# Mutating a minibinder against stage III sporulation protein AH

The target was stage III sporulation protein AH from Lysinibacillus.

Target sequence: MMITENIMGQRYQQLIDILAKRCNRFAFVENRQLMENEELRLAAVDELLAPIKNQLIARKVQNEWETTTLGENTAFVYYFLLNDTTAQFLKERSDSLFGWNTPELPEDLMFYEDEQCLLAACSHEGFFWVDEKVWDRFFIKLKISLI

Starting binder: MSEEQESYFREFKAIVEEQFDNEAERLLILLILFQLAEDDPDAFERLYEEYINDKEALAKVLEKMSQ

This is the structural model for those sequences.
């Protein structure tokens, strides 16, 4: 299910708090094609992320993520533990879900319970995506809820 | 969430889908209701008992919870 409305202000704060109780990881992306100077950009990102550096799980070089497939190009995808510290960081650095966008911030905020993505933003396209099957299971376990 | 709470949640979901046109607002309200059911089941049940028969009053309460 694709939602084209941004979540902003107090609603953004509530969204992060709720996701932090249900998810244990989040990610965002630095697309290499959008960098004028990769060394300078990565240094700026490292400085931005310093408060949560200890919660970094991995930085991976990938050609795809939940909302995007690059052909021959790659991006850096940063995976973090989602906890009280990193949730506070997410709430302080942006006032909206789509605010996670280049150049001010990394782009395309994504939330996970283990390997399962619950919410993935495509900030530069102005939408976020949720899997209806994942959300149905998340809210209600029983198959009866779908009828 | 118990079977009773799942039944209440389904009724809330139907009302939310009827009363709110904005998909992002509907999603946030359903998340808030789910989290309430997990964190404070008694408050979730009281919300159901007090408001399930007054959809307009329920919509106003839910709108305030999602501000």
């Amino acid at each position: 299910m694709m939602i084209t409305e941004n979540i902003m202000g107090q609603r953004y704060q509530q969204l992060i708090d709720i996701l932090a109780k249900r998810c244990n990881r989040f990610a965002f992306v630095e697309n290499r094609q959008l960098m004028e100077n990769e060394e300078l950009r990565l240094a700026a990102v490292d400085e931005l992320l310093a408060p949560i550096k200890n919660q970094l799980i991995a930085r991976k070089v990938q050609n795809e993520w939940e909302t995007t497939t690059l052909g021959e190009n790659t991006a850096f995808v940063y995976y973090f533990l989602l906890n009280d510290t990193t949730a506070q960081f997410l709430k302080e650095r942006s006032d909206s879900l789509f605010g996670w966008n280049t150049p001010e911030l990394p782009e395309d905020l994504m939330f996970y319970e283990d390997e399962q993505c619950l919410l993935a933003a495509c900030s530069h396209e102005g939408f976020f995506w949720v899997d209806e099957k994942v959300w149905d299971r998340f809210f209600i376990k029983l198959k009866i809820s779908l009828i | 969430m118990s079977e009773e709470q799942e039944s209440y949640f389904r009724e809330f979901k139907a009302i939310v889908e009827e009363q709110f046109d904005n998909e992002a607002e509907r999603l946030l309200i359903l998340l808030i209701l789910f989290q309430l059911a997990e964190d404070d089941p008694d408050a979730f049940e009281r919300l159901y008992e007090e408001y399930i028969n007054d959809k307009e009053a329920l919509a106003k309460v839910l709108e305030k919870m999602s501000q």

All structures and outcomes here were computed, and no affinity was measured.

## Glu6Gln/Arg10Ala/Glu38Arg

The binder with Glu6Gln/Arg10Ala/Glu38Arg was predicted to bind less avidly than the starting design. Binder Glu6 had rested against target Leu142, binder Arg10 had grazed it, and binder Glu38 had no consistent partner. The mutant could not be placed reliably, and these modest contacts did not explain why.

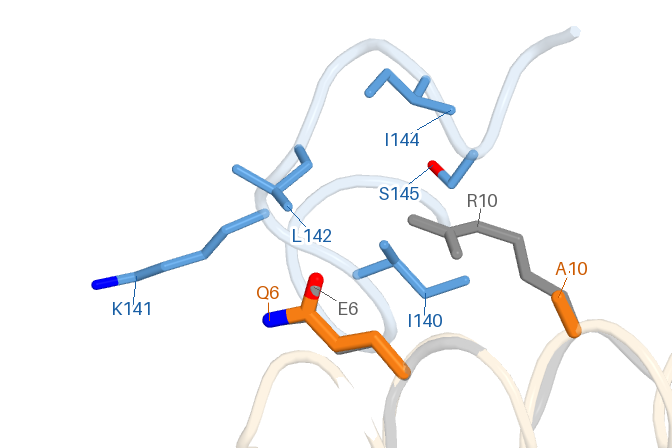
Glu6Gln/Arg10Ala overlaid on the earlier pose near target Leu142 and Ser145, with old side chains gray, new ones orange and target residues blue. In every panel, a dashed line is a polar contact in that particular model; the text counts only contacts that most of the models share.

## Ile32Phe/Phe34Glu/Ser66Ile

On this prediction, Ile32Phe/Phe34Glu/Ser66Ile weakened binding. Binder Phe34 had lain against target Phe138, and binder Ile32 had brushed target Gln14 and Ile18. The backbone of binder Ser66 had hydrogen-bonded to target Arg11. With the mutant's placement uncertain, no single mutation could be blamed.

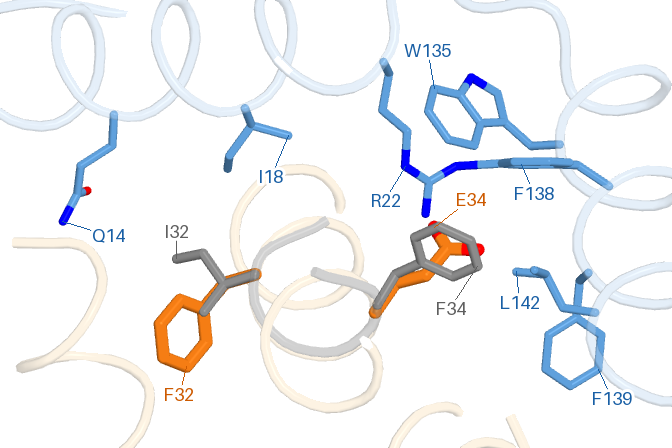
Phe34Glu/Ile32Phe with target Gln14, Ile18 and Phe138.

## Lys13Phe/Glu25Asn/Ser66Ile

Once the binder acquired Lys13Phe/Glu25Asn/Ser66Ile, the modelled complex was far more stable, and this became the running best. Binder Phe13 reached target Leu146, where lysine had found no regular partner. Binder Asn25 replaced a salt bridge to target Arg11 with a hydrogen bond. Binder Ile66 kept the backbone bond to that arginine and also leaned against it.

Added nonpolar contact plausibly outweighed the lost salt bridge, though the credit was shared. Elsewhere, binder Asn22 lost its hydrogen bond to target Glu5, and binder Glu23 now sat near that like charge.

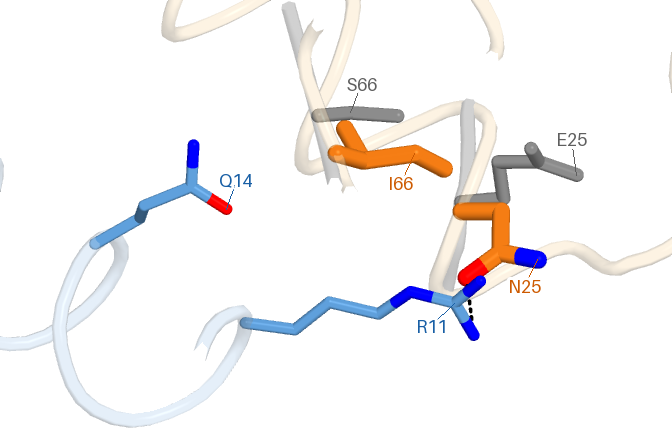
Ser66Ile/Glu25Asn with target Arg11 and Gln14.

## Glu6Met/Glu23Asn/Ala24Pro

With Glu6Met/Glu23Asn/Ala24Pro, predicted affinity fell sharply, and no dependable binding geometry emerged. Binder Glu6, Glu23 and Ala24 had touched target Lys141, Ile3 and Ile7, respectively. Proline may have disturbed the start of the binder's second helix, but it was not tested alone.

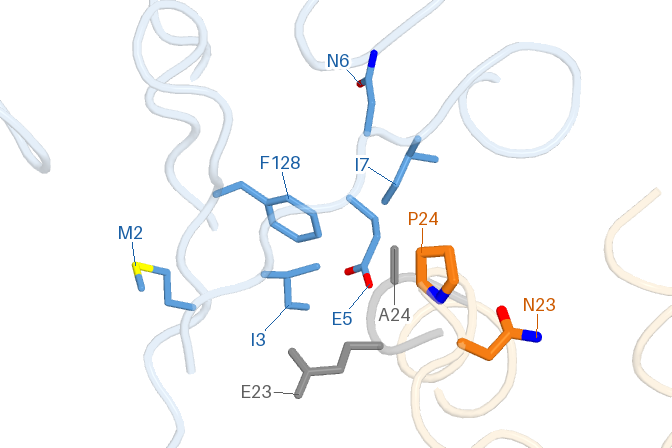
Ala24Pro/Glu23Asn overlaid on the earlier pose near target Ile3, Glu5 and Ile7.

## Ile66Ala

The Ile66Ala binder was expected to bind far less avidly than the running best, and its position on the target became uncertain. Alanine could still offer a backbone hydrogen bond, so the loss pointed to the isoleucine side chain. Arginine has a hydrocarbon stretch beneath its charged tip, and binder Ile66 probably covered that part of target Arg11.

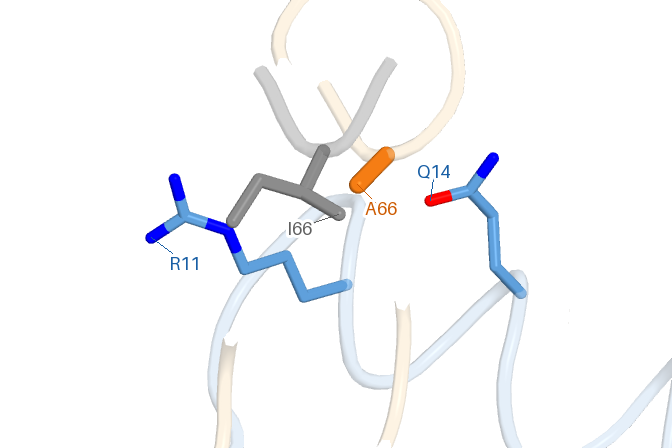
Ile66Ala beside target Arg11 and Gln14.

## Phe34Glu

By the prediction, Phe34Glu alone strengthened binding, and it was carried forward. Binder Glu34 preserved the contact with target Phe138 and added a salt bridge to target Arg137. Glutamate apparently suited this border between aromatic and positively charged surface. The same mutation had appeared in a losing triple mutant, a reminder that companions or background can mask a useful change.

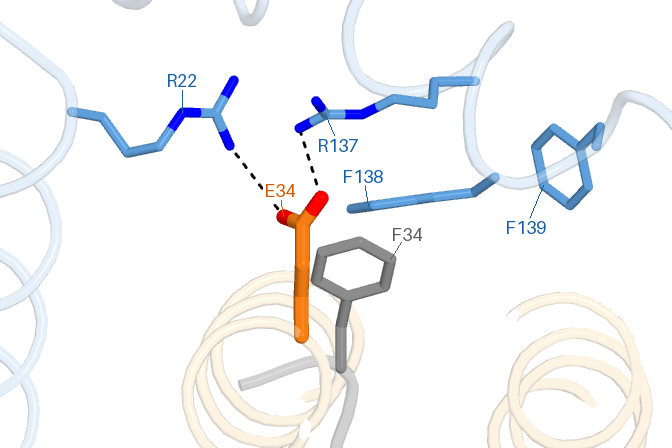
Phe34Glu among target Arg22, Arg137 and Phe138.

## Phe13Lys/Glu23Lys/Glu34Tyr

After Phe13Lys/Glu23Lys/Glu34Tyr, the computed complex was less stable, and the binder settled differently. Binder Tyr34 gave up the salt bridge to target Arg137, instead touching target Arg22 and Phe139 and hydrogen-bonding to the Phe138 backbone. Binder Lys13 traded contact with target Phe139 for a salt bridge to target Asp136, while binder Lys23 stayed against target Ile3.

Binder Phe9 also left target Phe138. The new interactions seemingly did not repay the old ones.

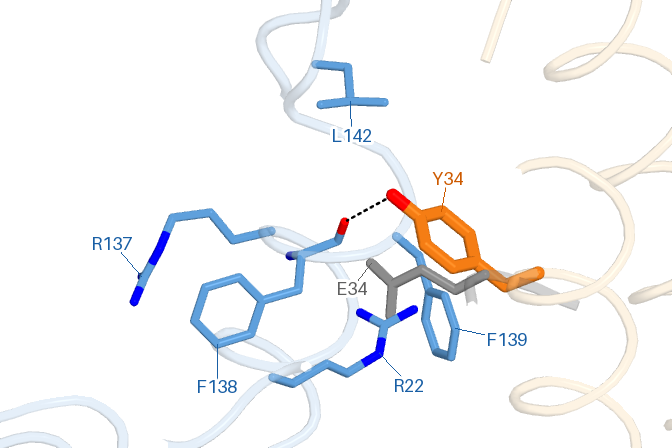
Glu34Tyr with target Arg22, Arg137, Phe138 and Phe139.

## Gln5Leu/Ala14Pro/Glu23Gln

With Gln5Leu/Ala14Pro/Glu23Gln, predicted affinity increased, and all three mutations joined the running best. Binder Gln23 kept its contact with target Ile3, shed the negative charge near target Glu5, and hydrogen-bonded to that residue through backbone. Relief of repulsion was a plausible but unisolated cause. Binder positions 5 and 14 made no lasting target contact before or after.

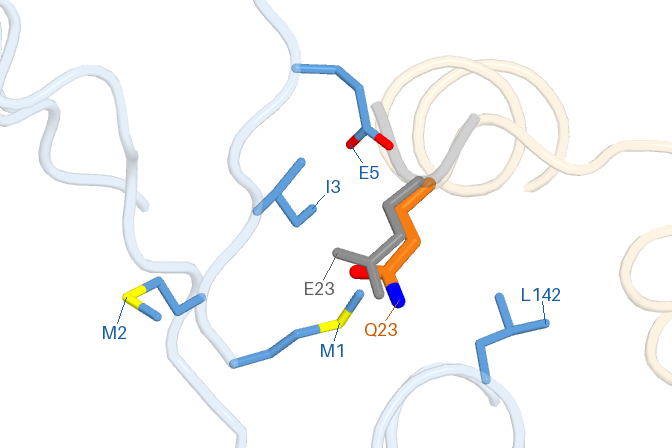
Glu23Gln near target Ile3 and Glu5.

## Ile32Lys

The Ile32Lys binder was predicted to bind less avidly than the running best. Binder Lys32 lay more fully against target Gln14 and Ile18 than isoleucine had, but binder Gln35 lost contact with target Lys21. The added positive charge may have been unwelcome near that lysine. More contact at one position did not ensure a better interface.

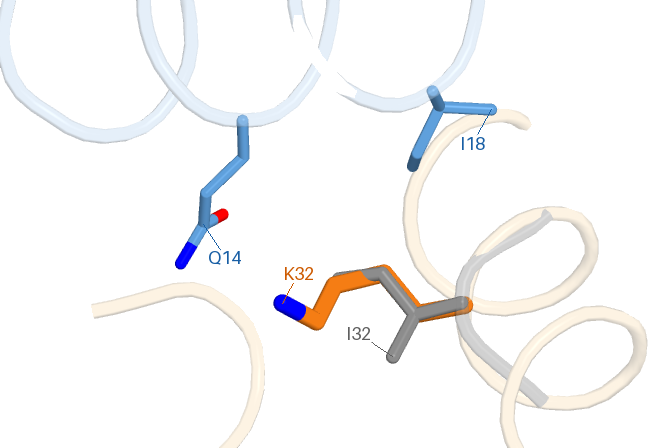
Ile32Lys against target Gln14 and Ile18.

## Glu6Lys/Leu27Ile/Glu34Ile

On this prediction, Glu6Lys/Leu27Ile/Glu34Ile made binding much weaker. Binder Ile34 touched target Trp135 and Phe138 but forfeited the salt bridges that glutamate by then made with both target Arg22 and Arg137. Binder Ile27 kept target Ile3 and Trp135 but exchanged Phe128 for Met1, and binder Gln23 lost its backbone bond.

Gains included binder Lys6 meeting target Phe139 and binder Glu38 pairing with target Arg22, yet these apparently fell short.

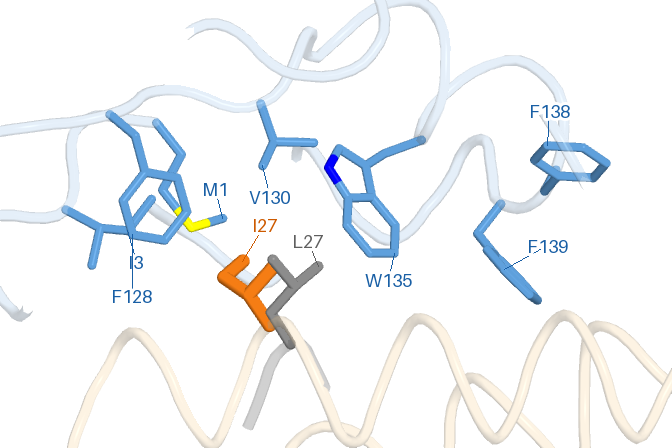
Leu27Ile among target Met1, Ile3, Phe128 and Trp135.

## Leu30Ala/Ile32Glu/Glu34Ala

When the binder acquired Leu30Ala/Ile32Glu/Glu34Ala, the modelled complex became far less stable and rearranged. Binder Ala30 no longer reached target Phe138 or Leu142, and binder Ala34 touched target Phe139 in place of both arginines. Binder Glu32 hydrogen-bonded to target Gln14 and met Ile18, probably too little to offset two shortened side chains.

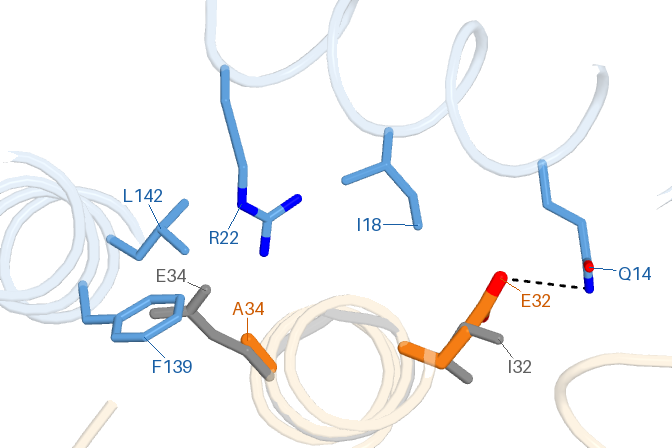
Glu34Ala/Ile32Glu near target Gln14, Ile18, Arg22 and Phe139, with the old binder overlaid on the new pose.

## Glu17Ser/Leu30Asn/Asp39Met

With Glu17Ser/Leu30Asn/Asp39Met, computed affinity dropped steeply, leaving no trustworthy arrangement. Binder Asn30 put a polar group where leucine had met target Phe138 and Leu142, and binder Met39 removed the charge that had paired with target Lys21. Either could have mattered, whereas binder Glu17 had lacked a stable partner.

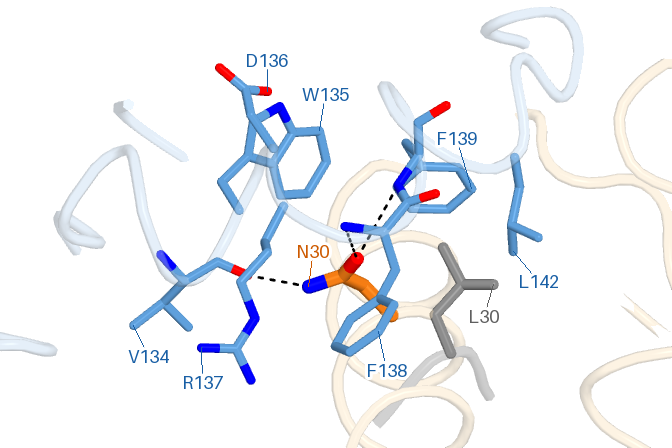
Leu30Asn near target Phe138 and Leu142.

## Arg26Lys/Leu31Gln/Glu34Asp

The binder with Arg26Lys/Leu31Gln/Glu34Asp was expected to bind far less avidly than the running best and could not be positioned with confidence. Binder Leu31 had spanned target Ile18 and Trp135, a greasy surface probably ill-suited to glutamine. Binder Asp34 kept the charge but may have been too short to bridge target Arg22 and Arg137. Binder Arg26 had not engaged the target consistently.

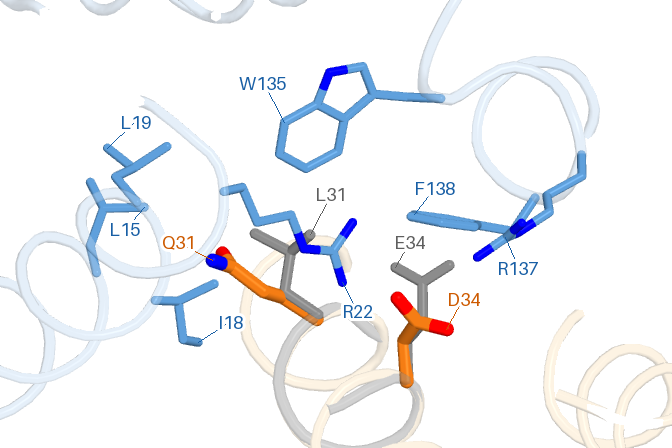
Glu34Asp/Leu31Gln overlaid on the earlier pose near target Ile18, Arg22, Trp135 and Arg137.

## Asp21Tyr/Asn25Lys/Leu30Phe

By the prediction, Asp21Tyr/Asn25Lys/Leu30Phe greatly weakened binding and left the binding mode unresolved. Binder Asn25 had hydrogen-bonded to target Arg11, which lysine might repel. Binder Phe30 may have fitted poorly beside target Phe138 and Leu142, while binder Asp21 had only skimmed target Glu5.

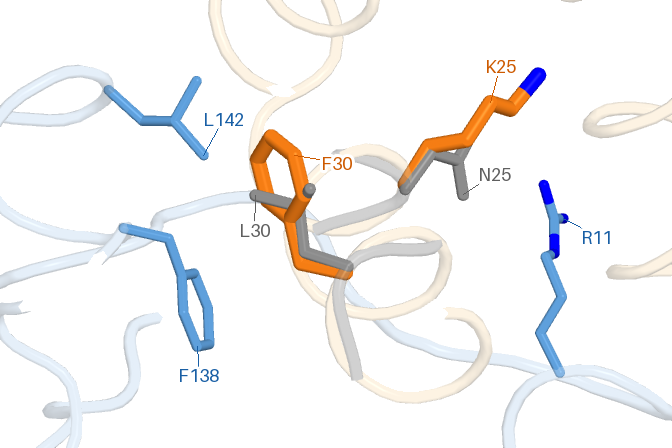
Leu30Phe/Asn25Lys overlaid on the earlier pose near target Arg11, Phe138 and Leu142.

## Glu17Lys/Leu28Gln/Gln35Asn

After Glu17Lys/Leu28Gln/Gln35Asn, the complex was predicted to be much less stable, with no reliable structure. Binder Leu28 had nestled against target Arg11, Gln14 and Leu15, so a polar replacement was a likely liability. Shortening binder Gln35 may also have cost its contact with target Lys21, while binder Glu17 had no such contact to lose.

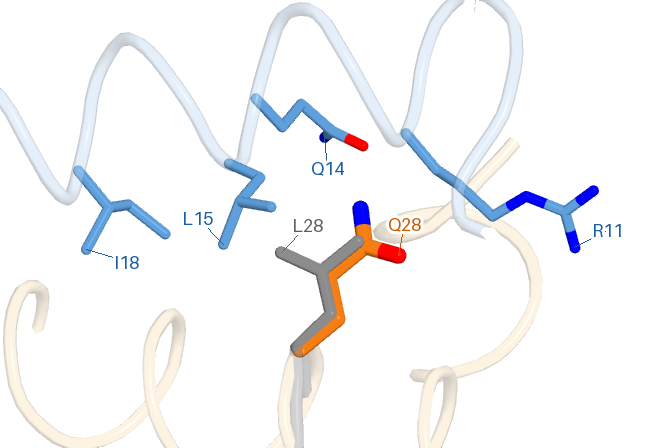
Leu28Gln overlaid on the earlier pose near target Arg11, Gln14 and Leu15.

## Phe9Leu/Leu27Val/Leu30Phe

With Phe9Leu/Leu27Val/Leu30Phe, predicted affinity decreased. Binder Leu9 still touched target Phe138, but the shorter binder Val27 lost target Ile3 and Phe128, keeping only Trp135. Binder Phe30 moved from target Phe138 and Leu142 to Trp135 and Phe139. Binder Leu31 lost target Trp135, and binder Gln23 lost its backbone bond. All three replacements were hydrophobic, suggesting that shape mattered too.

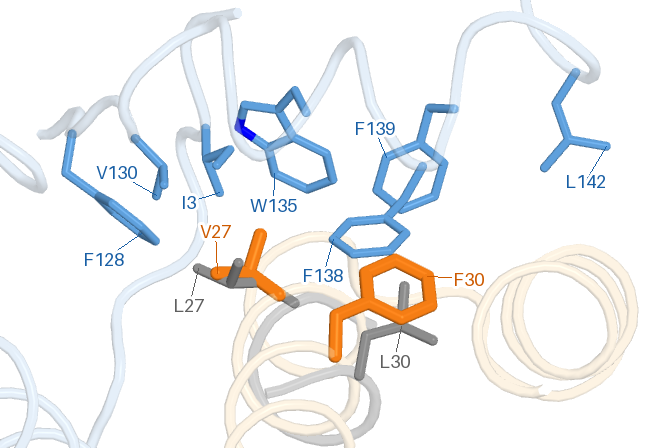
Leu27Val/Leu30Phe among target Ile3, Phe128, Trp135, Phe138 and Phe139.

## What the target wants from a binder

The best design carried Gln5Leu/Lys13Phe/Ala14Pro/Glu23Gln/Glu25Asn/Phe34Glu/Ser66Ile. It had a confidently modelled interface and far stronger predicted binding than the starting design.

Final binder: MSEELESYFREFFPIVEEQFDNQANRLLILLILEQLAEDDPDAFERLYEEYINDKEALAKVLEKMIQ

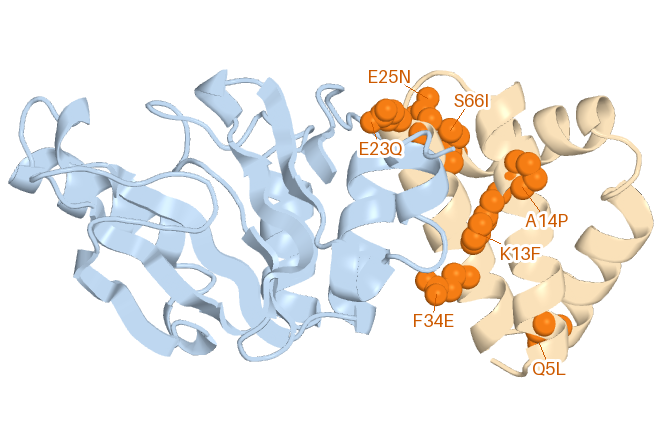
The whole final complex, with the target pale blue, the binder pale orange and side chains that differ from the start as orange spheres.

The predictions favored a hydrophobic core of binder leucines 27, 28, 30 and 31, covering target Ile3, Leu15, Ile18, Phe128, Trp135, Phe138 and Leu142. Binder Phe9 and Phe13 extended it around target Phe138. Every mutant that changed one of those leucines fared worse, though always alongside other mutations.

Single mutations gave the clearest evidence, favoring glutamate at binder position 34, near target Arg22 and Arg137, and isoleucine over alanine at 66, against target Arg11. The favored design also placed neutral Gln23 near target Glu5, Asn25 at target Arg11, and Gln35 and Asp39 at target Lys21.

The predictions argued against shrinking, reshaping or adding polarity to the leucine core, against losing the charge or reach of binder Glu34, and against lysine at binder position 32.